# Designing a minibinder against a DUF4286 family protein

The target is a DUF4286 family protein from Betaproteobacteria.

Target sequence: MKKFNFVVWSNPQPGTEEEYNAWYTNQHLADVLKVPGFVAAQRFKLAQAESALPGRYLAIYEMETDDPEAALAELFRRSGTAEMPLNAALDMNTISTALFAAITDKVAGGATTDLVSTKTSR

Starting binder sequence: QDERFERELKFLRDLFADLLDDVNDDPEYTLDDIELRLRYLRRMFENTFHGFPEDERERFERLFDELAREILEELKKKSQ

Structure prediction before any mutation:
Amino acid sequence: MKKFNFVVWSNPQPGTEEEYNAWYTNQHLADVLKVPGFVAAQRFKLAQAESALPGRYLAIYEMETDDPEAALAELFRRSGTAEMPLNAALDMNTISTALFAAITDKVAGGATTDLVSTKTSR
Amino acid sequence: QDERFERELKFLRDLFADLLDDVNDDPEYTLDDIELRLRYLRRMFENTFHGFPEDERERFERLFDELAREILEELKKKSQ
């Protein structure tokens, strides 16, 4: 089984930031995770004052599937139906997406906590 | 032969057939709901086709717009 990240940048329509975030966080993530092949999701807001990237908000969906095109096709088929309502606060003109295939396993950072403790107890 | 592009065209036609069924079968589906869904799908397909030759993108966009117009006209008939 292969691993991918489906990455979505977008912005709210002007003046609708609260509605956009409430819809996305409280409803949309869960609806996407019902699609076979989507296994986890996290949303991010731009933490810098500005960026060359296309949006102020980012959603990263972790996917595990042997057919990512079929999984995305099912996402498209559900989008805007009762199974996956859309919200007018989403500025459609600002949506940018990309599909990334994993080329490594997740690599954990080195644990440096307690190294002082273990060092002193040798 | 560009089988990937032809598969996307087939997917688009099948998607719109499903959309028409949704419009006909769901009395709570409004013109605003359909227009929102169509704008979303158009943008998602634009992202999908970003690396395709311009003539293929134009063919796809023309087909999308034709199918979208047909759906919107059917919805207007339903609302009468």
């Amino acid at each position: 089984m292969k691993k991918f990240n489906f990455v979505v940048w977008s912005n709210p329509q002007p003046g609708t930031e609260e509605e956009y975030n409430a819809w996305y966080t409280n409803q949309h993530l869960a609806d996407v995770l019902k699609v076979p092949g989507f296994v986890a999701a996290q949303r991010f807001k731009l933490a810098q004052a500005e960026s060359a990237l296309p949006g102020r908000y980012l959603a990263i969906y972790e996917m595990e599937t042997d057919d990512p095109e079929a999984a995305l096709a099912e996402l498209f088929r559900r989008s805007g139906t009762a199974e996956m309502p859309l919200n007018a606060a989403l500025d459609m003109n600002t949506i940018s997406t990309a599909l990334f295939a994993a080329i490594t396993d997740k690599v954990a950072g080195g644990a440096t906590t307690d190294l002082v403790s273990t060092k002193t107890s040798r | 032969q560009d089988e990937r592009f032809e598969r996307e065209l087939k997917f688009l036609r099948d998607l719109f057939a499903d959309l028409l069924d949704d419009v006909n079968d769901d009395p709570e589906y409004t013109l605003d709901d359909i227009e929102l869904r169509l704008r979303y799908l158009r943008r998602m397909f634009e992202n999908t086709f970003h690396g395709f030759p311009e003539d293929e993108r134009e063919r796809f966009e023309r087909l999308f717009d034709e199918l979208a117009r047909e759906i919107l006209e059917e919805l207007k008939k339903k609302s009468q």

All structures and effects here come from computational prediction, and no binding was measured.

## Glycine in place of Asn47

Q: The binder's Asn47 hydrogen-bonds to the backbone of target Ile95 and Thr97 and lies against Ser96 and Thr97. What does glycine do here?

A: It is predicted to weaken binding greatly, so the starting design remains the parent. Gly47 only grazes Thr97. Losing the hydrogen bonds probably matters, and glycine may also loosen the helix.

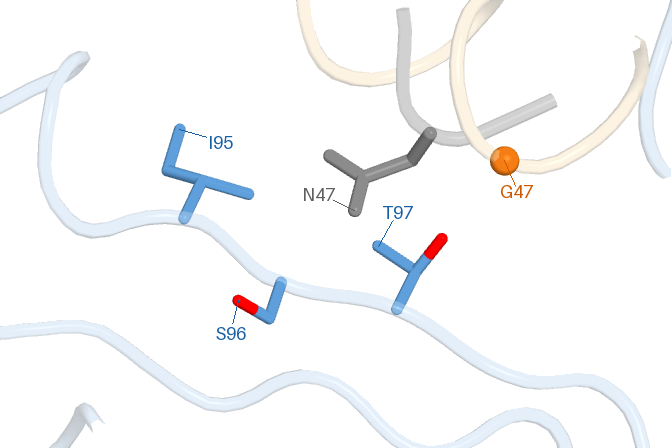
Glycine in place of Asn47 near target Ile95, Ser96 and Thr97, with the old side chain gray, the new residue orange and the target blue. Dashes in these pictures mark polar contacts in a single prediction; the text counts only contacts that most of the models share.

## Leucine in place of Tyr40

Q: Tyr40, on the binder's second helix, contacts target Ser79, Leu86, Leu90, Met92 and Ile95. How does leucine compare?

A: This mutant is expected to be a much weaker binder, with no reliable placement on the target. Leucine probably cannot span the patch that the aromatic ring covers.

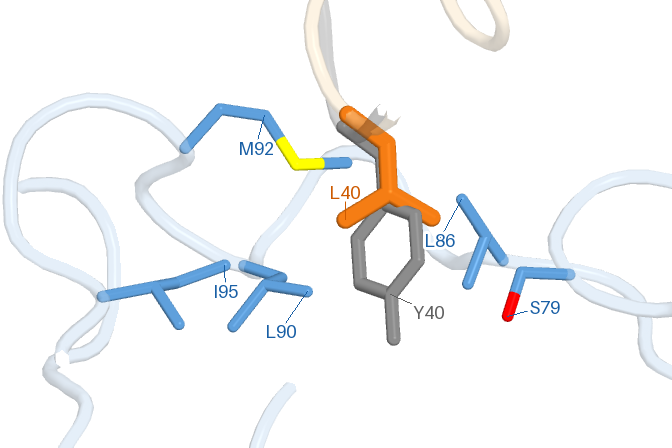
Leucine in place of Tyr40, with target Ser79, Leu86, Leu90, Met92 and Ile95.

## Alanine in place of Leu41

Q: The binder's Leu41 rests on target Phe76. What happens with alanine?

A: The replacement is predicted to be very harmful, leaving the binding arrangement uncertain. A methyl group likely leaves a gap beside Phe76.

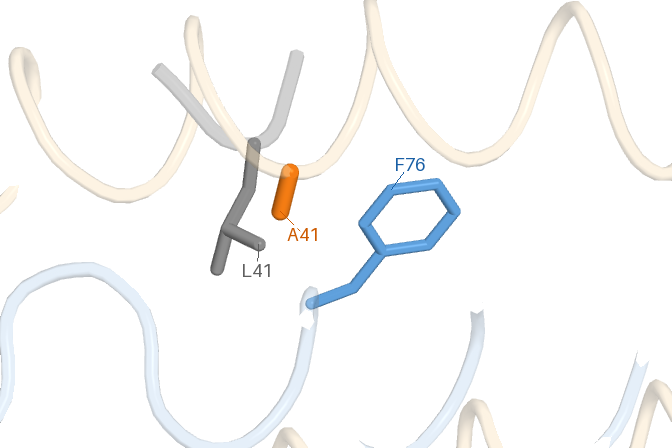
Alanine in place of Leu41, with target Phe76.

## Isoleucine in place of Tyr40, serine in place of Phe45

Q: The binder's Tyr40 covers the target patch around Leu86 and Met92, while its Phe45 meets target Phe76. What follows from isoleucine at 40 and serine at 45?

A: Together they are predicted to weaken binding sharply, and no dependable complex emerges. Both remove aromatic surface, but their shares of the loss cannot be separated.

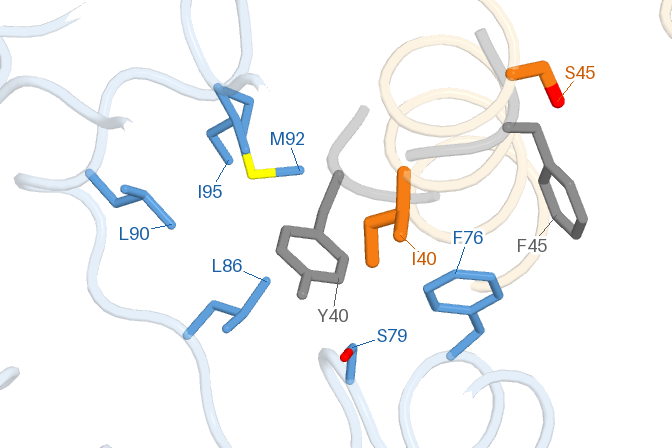
Isoleucine in place of Tyr40 and serine in place of Phe45, with target Phe76, Leu86 and Met92.

## Phenylalanine in place of Leu36

Q: The binder's Leu36 sits against target loop residues Leu86, Asn87, Ala88 and Met92. How does phenylalanine fare?

A: A weaker binder is expected. Phe36 touches the same residues and binder Arg7 gains a salt bridge to target Asp67, but binder Asn47 loses its hydrogen bond to Thr97. The ring may shift the helix.

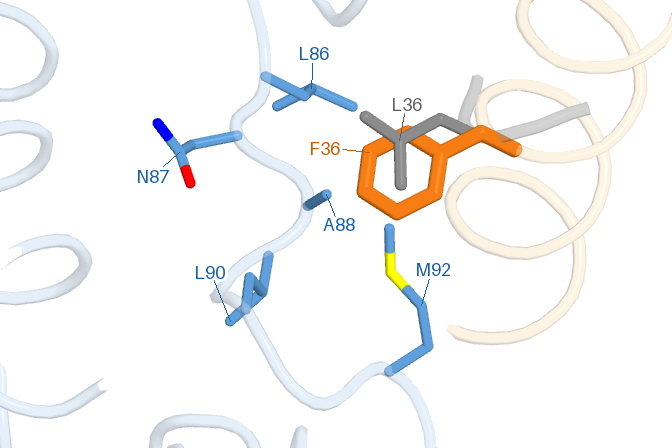
Phenylalanine in place of Leu36, with target Leu86, Asn87, Ala88 and Met92.

## Phenylalanine in place of Leu15

Q: Leu15, on the binder's first helix, leans on target Arg77. What does phenylalanine bring?

A: It is predicted to be very harmful. Phe15 reaches target Phe76 as well as Arg77, but binder Phe11 loses Phe76 and binder Asn47 loses its hydrogen bond to Thr97. Crowding around Phe76 is a plausible cause.

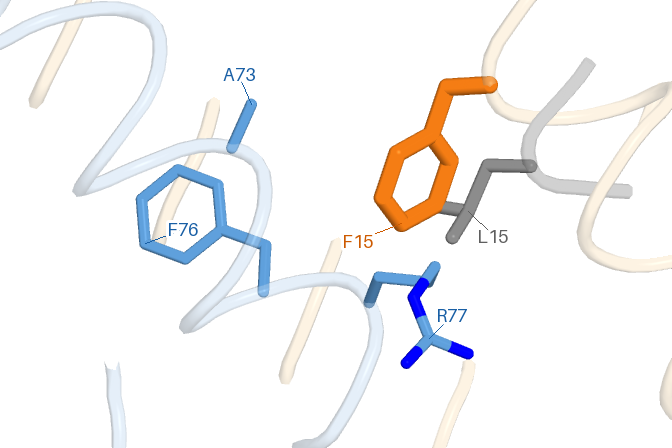
Phenylalanine in place of Leu15, with target Ala73, Phe76 and Arg77.

## Glutamate in place of Asp22, phenylalanine in place of Leu41

Q: The binder's Asp22 skims target Thr81, and its Leu41 contacts target Phe76. What about glutamate at 22 with phenylalanine at 41?

A: The pair is predicted to weaken binding. Glu22 still skims Thr81, while Phe41 only brushes Phe76 and Ser79. Binder Tyr40 gains a hydrogen bond to Ser79, but contacts with target Gly80, Leu90 and Phe6 disappear. The ring may fit poorly, though neither replacement is tested alone.

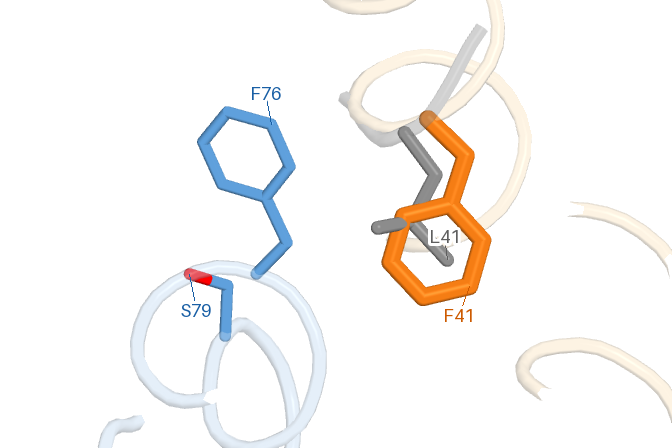
Phenylalanine in place of Leu41, with target Phe76 and Ser79.

## Arginine in place of Leu41

Q: Binder Leu41 makes a nonpolar contact with target Phe76. How does arginine do there?

A: A much weaker binder is expected, and its position on the target is unresolved. Burying a charge is probably costly. Taken with alanine and phenylalanine, this suggests a need for leucine's size and nonpolar character.

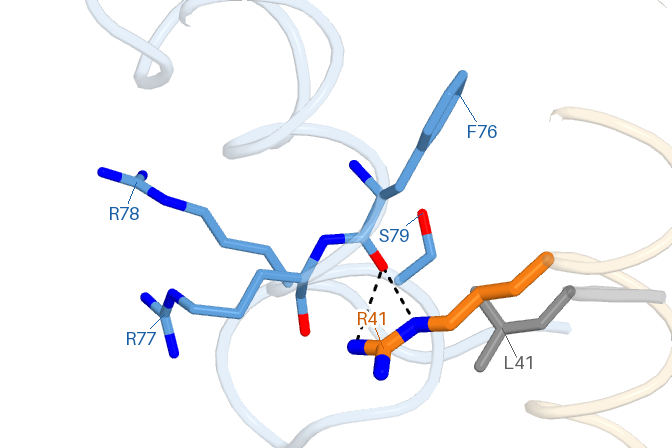
Arginine in place of Leu41, with target Phe76, Arg77, Arg78 and Ser79.

## Aspartate in place of Tyr29 and Tyr40

Q: The binder's loop residue Tyr29 hydrogen-bonds to the backbone of target Gly80, and its Tyr40 covers the Leu86 patch. What if both become aspartate?

A: This is predicted to be very harmful, and no trustworthy complex forms. A carboxylate likely suits that largely nonpolar patch badly, while the effect at 29 remains unknown.

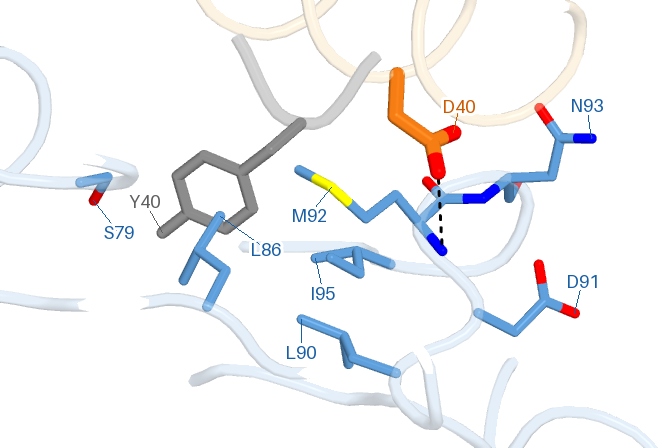
Aspartate in place of Tyr40, with target Ser79, Leu86, Leu90, Met92 and Ile95.

## Alanine in place of Leu36

Q: Binder Leu36 lies against target Leu86, Asn87, Ala88 and Met92. What is the effect of alanine?

A: It is predicted to weaken binding severely, with no settled docking. Alanine seems too small and phenylalanine too bulky, pointing to a medium-sized hydrophobic side chain.

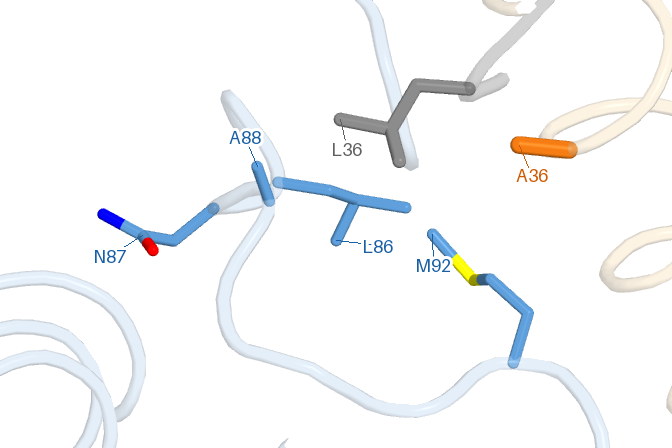
Alanine in place of Leu36, with target Leu86, Asn87, Ala88 and Met92.

## Tryptophan in place of Phe45, leucine in place of Asn47

Q: The binder's Phe45 touches target Phe76, and its Asn47 bonds to the backbone of target Ile95 and Thr97. What do tryptophan at 45 and leucine at 47 do?

A: The mutant is expected to be a weaker binder. Trp45 makes no consistent target contact, and Leu47 touches Ile95 and Ser96 without hydrogen bonds. Binder Tyr40 gains a bond to Ser79, but packing against target Arg77, Leu90 and Phe6 is lost. Either replacement could be responsible.

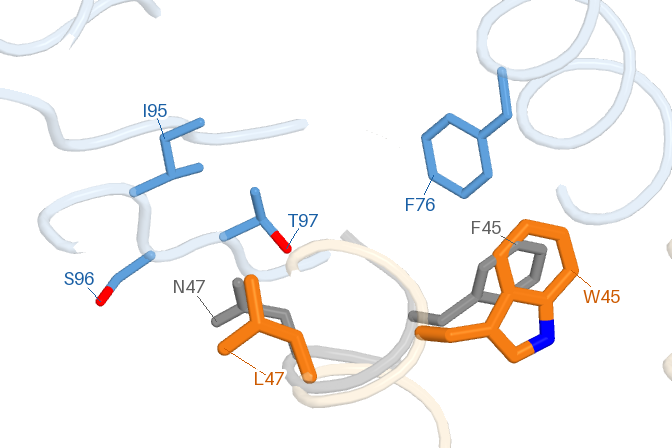
Tryptophan in place of Phe45 and leucine in place of Asn47, with target Phe76, Ile95, Ser96 and Thr97.

## Leucine in place of Tyr29 and Arg37

Q: Binder Tyr29 bonds to the target backbone at Gly80, and binder Arg37 does so at Arg77 and Ser79. What happens with leucine at both positions?

A: The combination is predicted to be very harmful, and the binder cannot be placed with confidence. Leucine side chains form no hydrogen bonds, so the pair probably gives up its hold on this stretch of backbone.

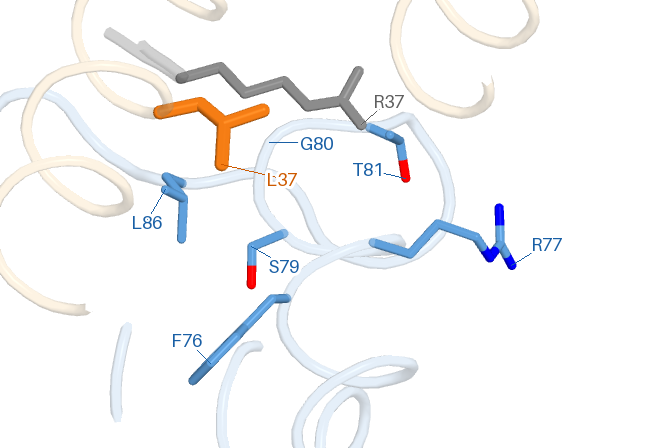
Leucine in place of Arg37, with target Arg77, Ser79 and Gly80.

## Isoleucine in place of Phe11

Q: Phe11, on the binder's first helix, contacts target Ala73 and Phe76. How does isoleucine compare?

A: It is predicted to strengthen binding, and this mutant becomes the parent. Ile11 keeps only Ala73, but binder Leu15 now reaches Phe76, Asp18 meets target Arg77, and Arg7 forms a salt bridge with target Asp67. The smaller side chain may let the helix settle closer.

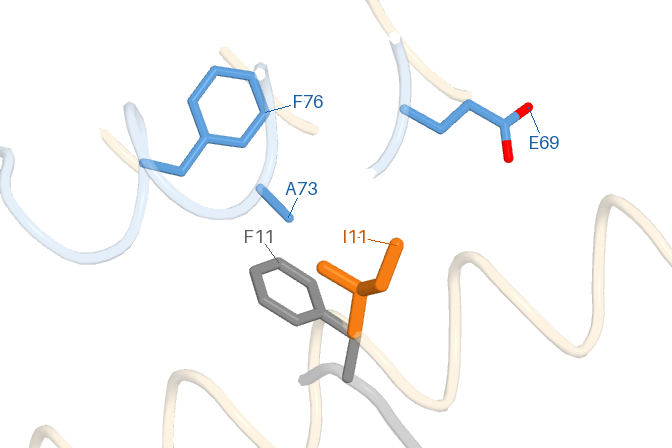
Isoleucine in place of Phe11, with target Glu69, Ala73 and Phe76.

## Tyrosine in place of Asp22

Q: The binder's Asp22 makes only glancing contact with target Thr81. What does tyrosine change?

A: It is predicted to be harmless but no real help, so the parent keeps Asp22. Tyr22 lies on Thr81 and bonds to the backbone of target Ala82, while binder Asp18 forms a salt bridge with target Arg77. These added contacts do not explain the flat result.

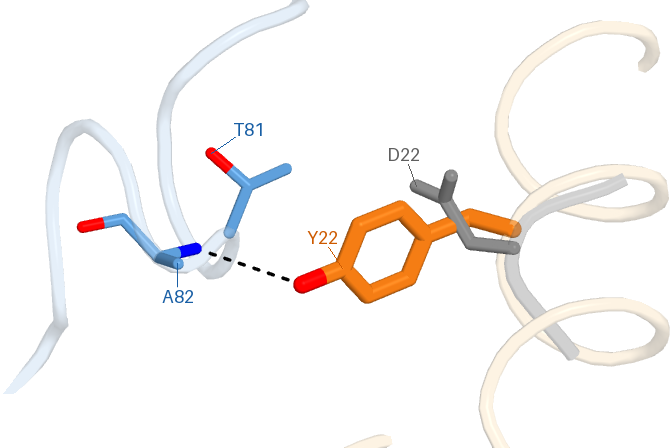
Tyrosine in place of Asp22, with target Thr81 and Ala82.

## Lysine in place of Arg37

Q: In the parent, Arg37 bonds to the backbone of target Arg77 and Ser79 and rests on Gly80. How does lysine fare?

A: A stronger binder is expected, and Lys37 joins Ile11 in the parent. It keeps both backbone bonds and lies against Ser79. Binder Tyr40 trades its Ile95 contact for Phe76 and a hydrogen bond to Ser79. The slimmer charged tip may fit the loop better.

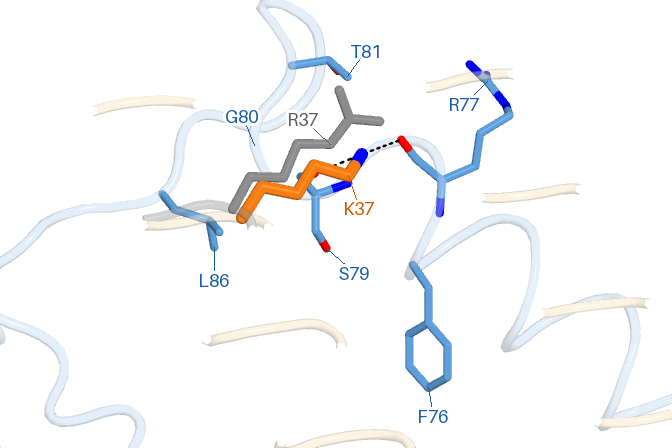
Lysine in place of Arg37, with target Arg77, Ser79 and Gly80.

## Lysine in place of Arg43

Q: The binder's Arg43 lies along target Ile95 and hydrogen-bonds to its backbone. What does lysine do at this position?

A: It is predicted to weaken binding, so Arg43 stays. Lys43 touches target Asn93 and loses both interactions with Ile95, which probably depend on arginine's longer reach and broad guanidinium group.

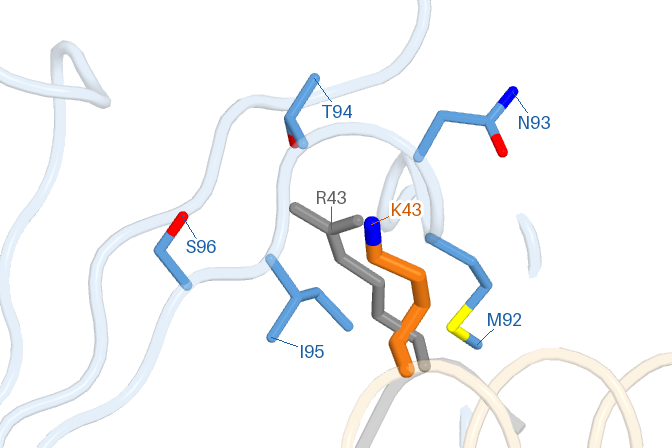
Lysine in place of Arg43, with target Asn93 and Ile95.

## Isoleucine in place of Leu15, arginine in place of Asp22

Q: Binder Leu15 now contacts target Phe76 and Arg77, while binder Asp22 grazes target Thr81. What comes of isoleucine at 15 with arginine at 22?

A: The pair is predicted to be helpful, and both enter the parent. Ile15 keeps the same partners. Arg22 rests on Thr81 and forms a salt bridge with target Glu83, though it approaches the like-charged Arg77. Binder Asp18 also gains a salt bridge to Arg77. The charge pairing may help, but neither replacement can be credited alone.

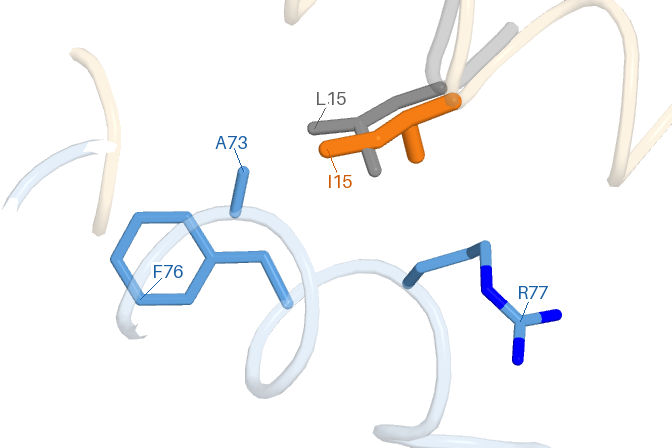
Isoleucine in place of Leu15, with target Ala73, Phe76 and Arg77.

## Methionine in place of Arg7, valine in place of Phe45

Q: The binder's Arg7 forms salt bridges with target Asp67 and Glu69, and its Phe45 meets target Phe76. What about methionine at 7 with valine at 45?

A: This mutant is expected to be a far weaker binder, and the parent stands. Met7 hardly reaches Glu69, and Val45 has no lasting target contact. Binder Ile15 also loses Phe76, and Tyr40 its bond to Ser79. Lost charge pairing and lost packing may both contribute.

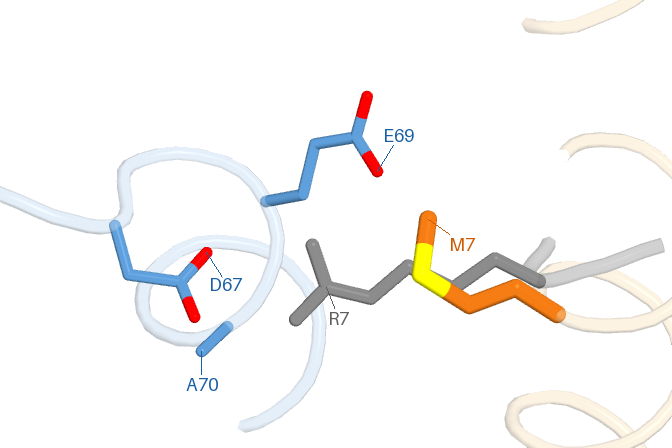
Methionine in place of Arg7, with target Asp67, Glu69 and Ala70.

## The resulting design

The best design carries Ile11, Ile15, Arg22 and Lys37. It is expected to be a much stronger binder than the starting design, and its interface is modelled with confidence.

Final sequence: QDERFERELKILRDIFADLLDRVNDDPEYTLDDIELKLRYLRRMFENTFHGFPEDERERFERLFDELAREILEELKKKSQ

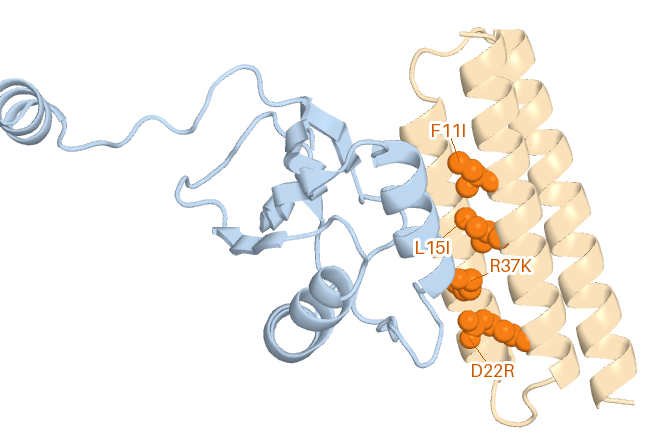
The whole final complex, with the target pale blue, the binder pale orange and the side chains that differ from the start as orange spheres.

## What this target wants

The predictions favor a closely fitted hydrophobic core. Binder Ile15, Leu41, Met44 and Phe45 surround target Phe76, with Ile11 nearby on Ala73, while binder Leu36 and Tyr40 cover the target loop around Leu86. Leucine is preferred at 36 and 41, tyrosine at 40, and aliphatic side chains over phenylalanine at 11 and 15. Phe45 appears worth keeping, although it is only ever changed alongside another residue.

Around this core, the predictions favor hydrogen bonds to the target backbone: binder Lys37 to the stretch from Phe76 to Ser79, Arg43 to Ile95, Asn47 to Ile95 and Thr97, and probably Tyr29 to Gly80. Complementary charges line the first helix, where binder Arg4 pairs with target Glu69, Arg7 with Asp67 and Glu69, Asp18 with Arg77, and Arg22 with Glu83, though their individual value is untested.

The predictions disfavor shrinking the core side chains, adding rings at 15, 36 or 41, placing a charge at 40 or 41, and removing the groups that bond to the target backbone.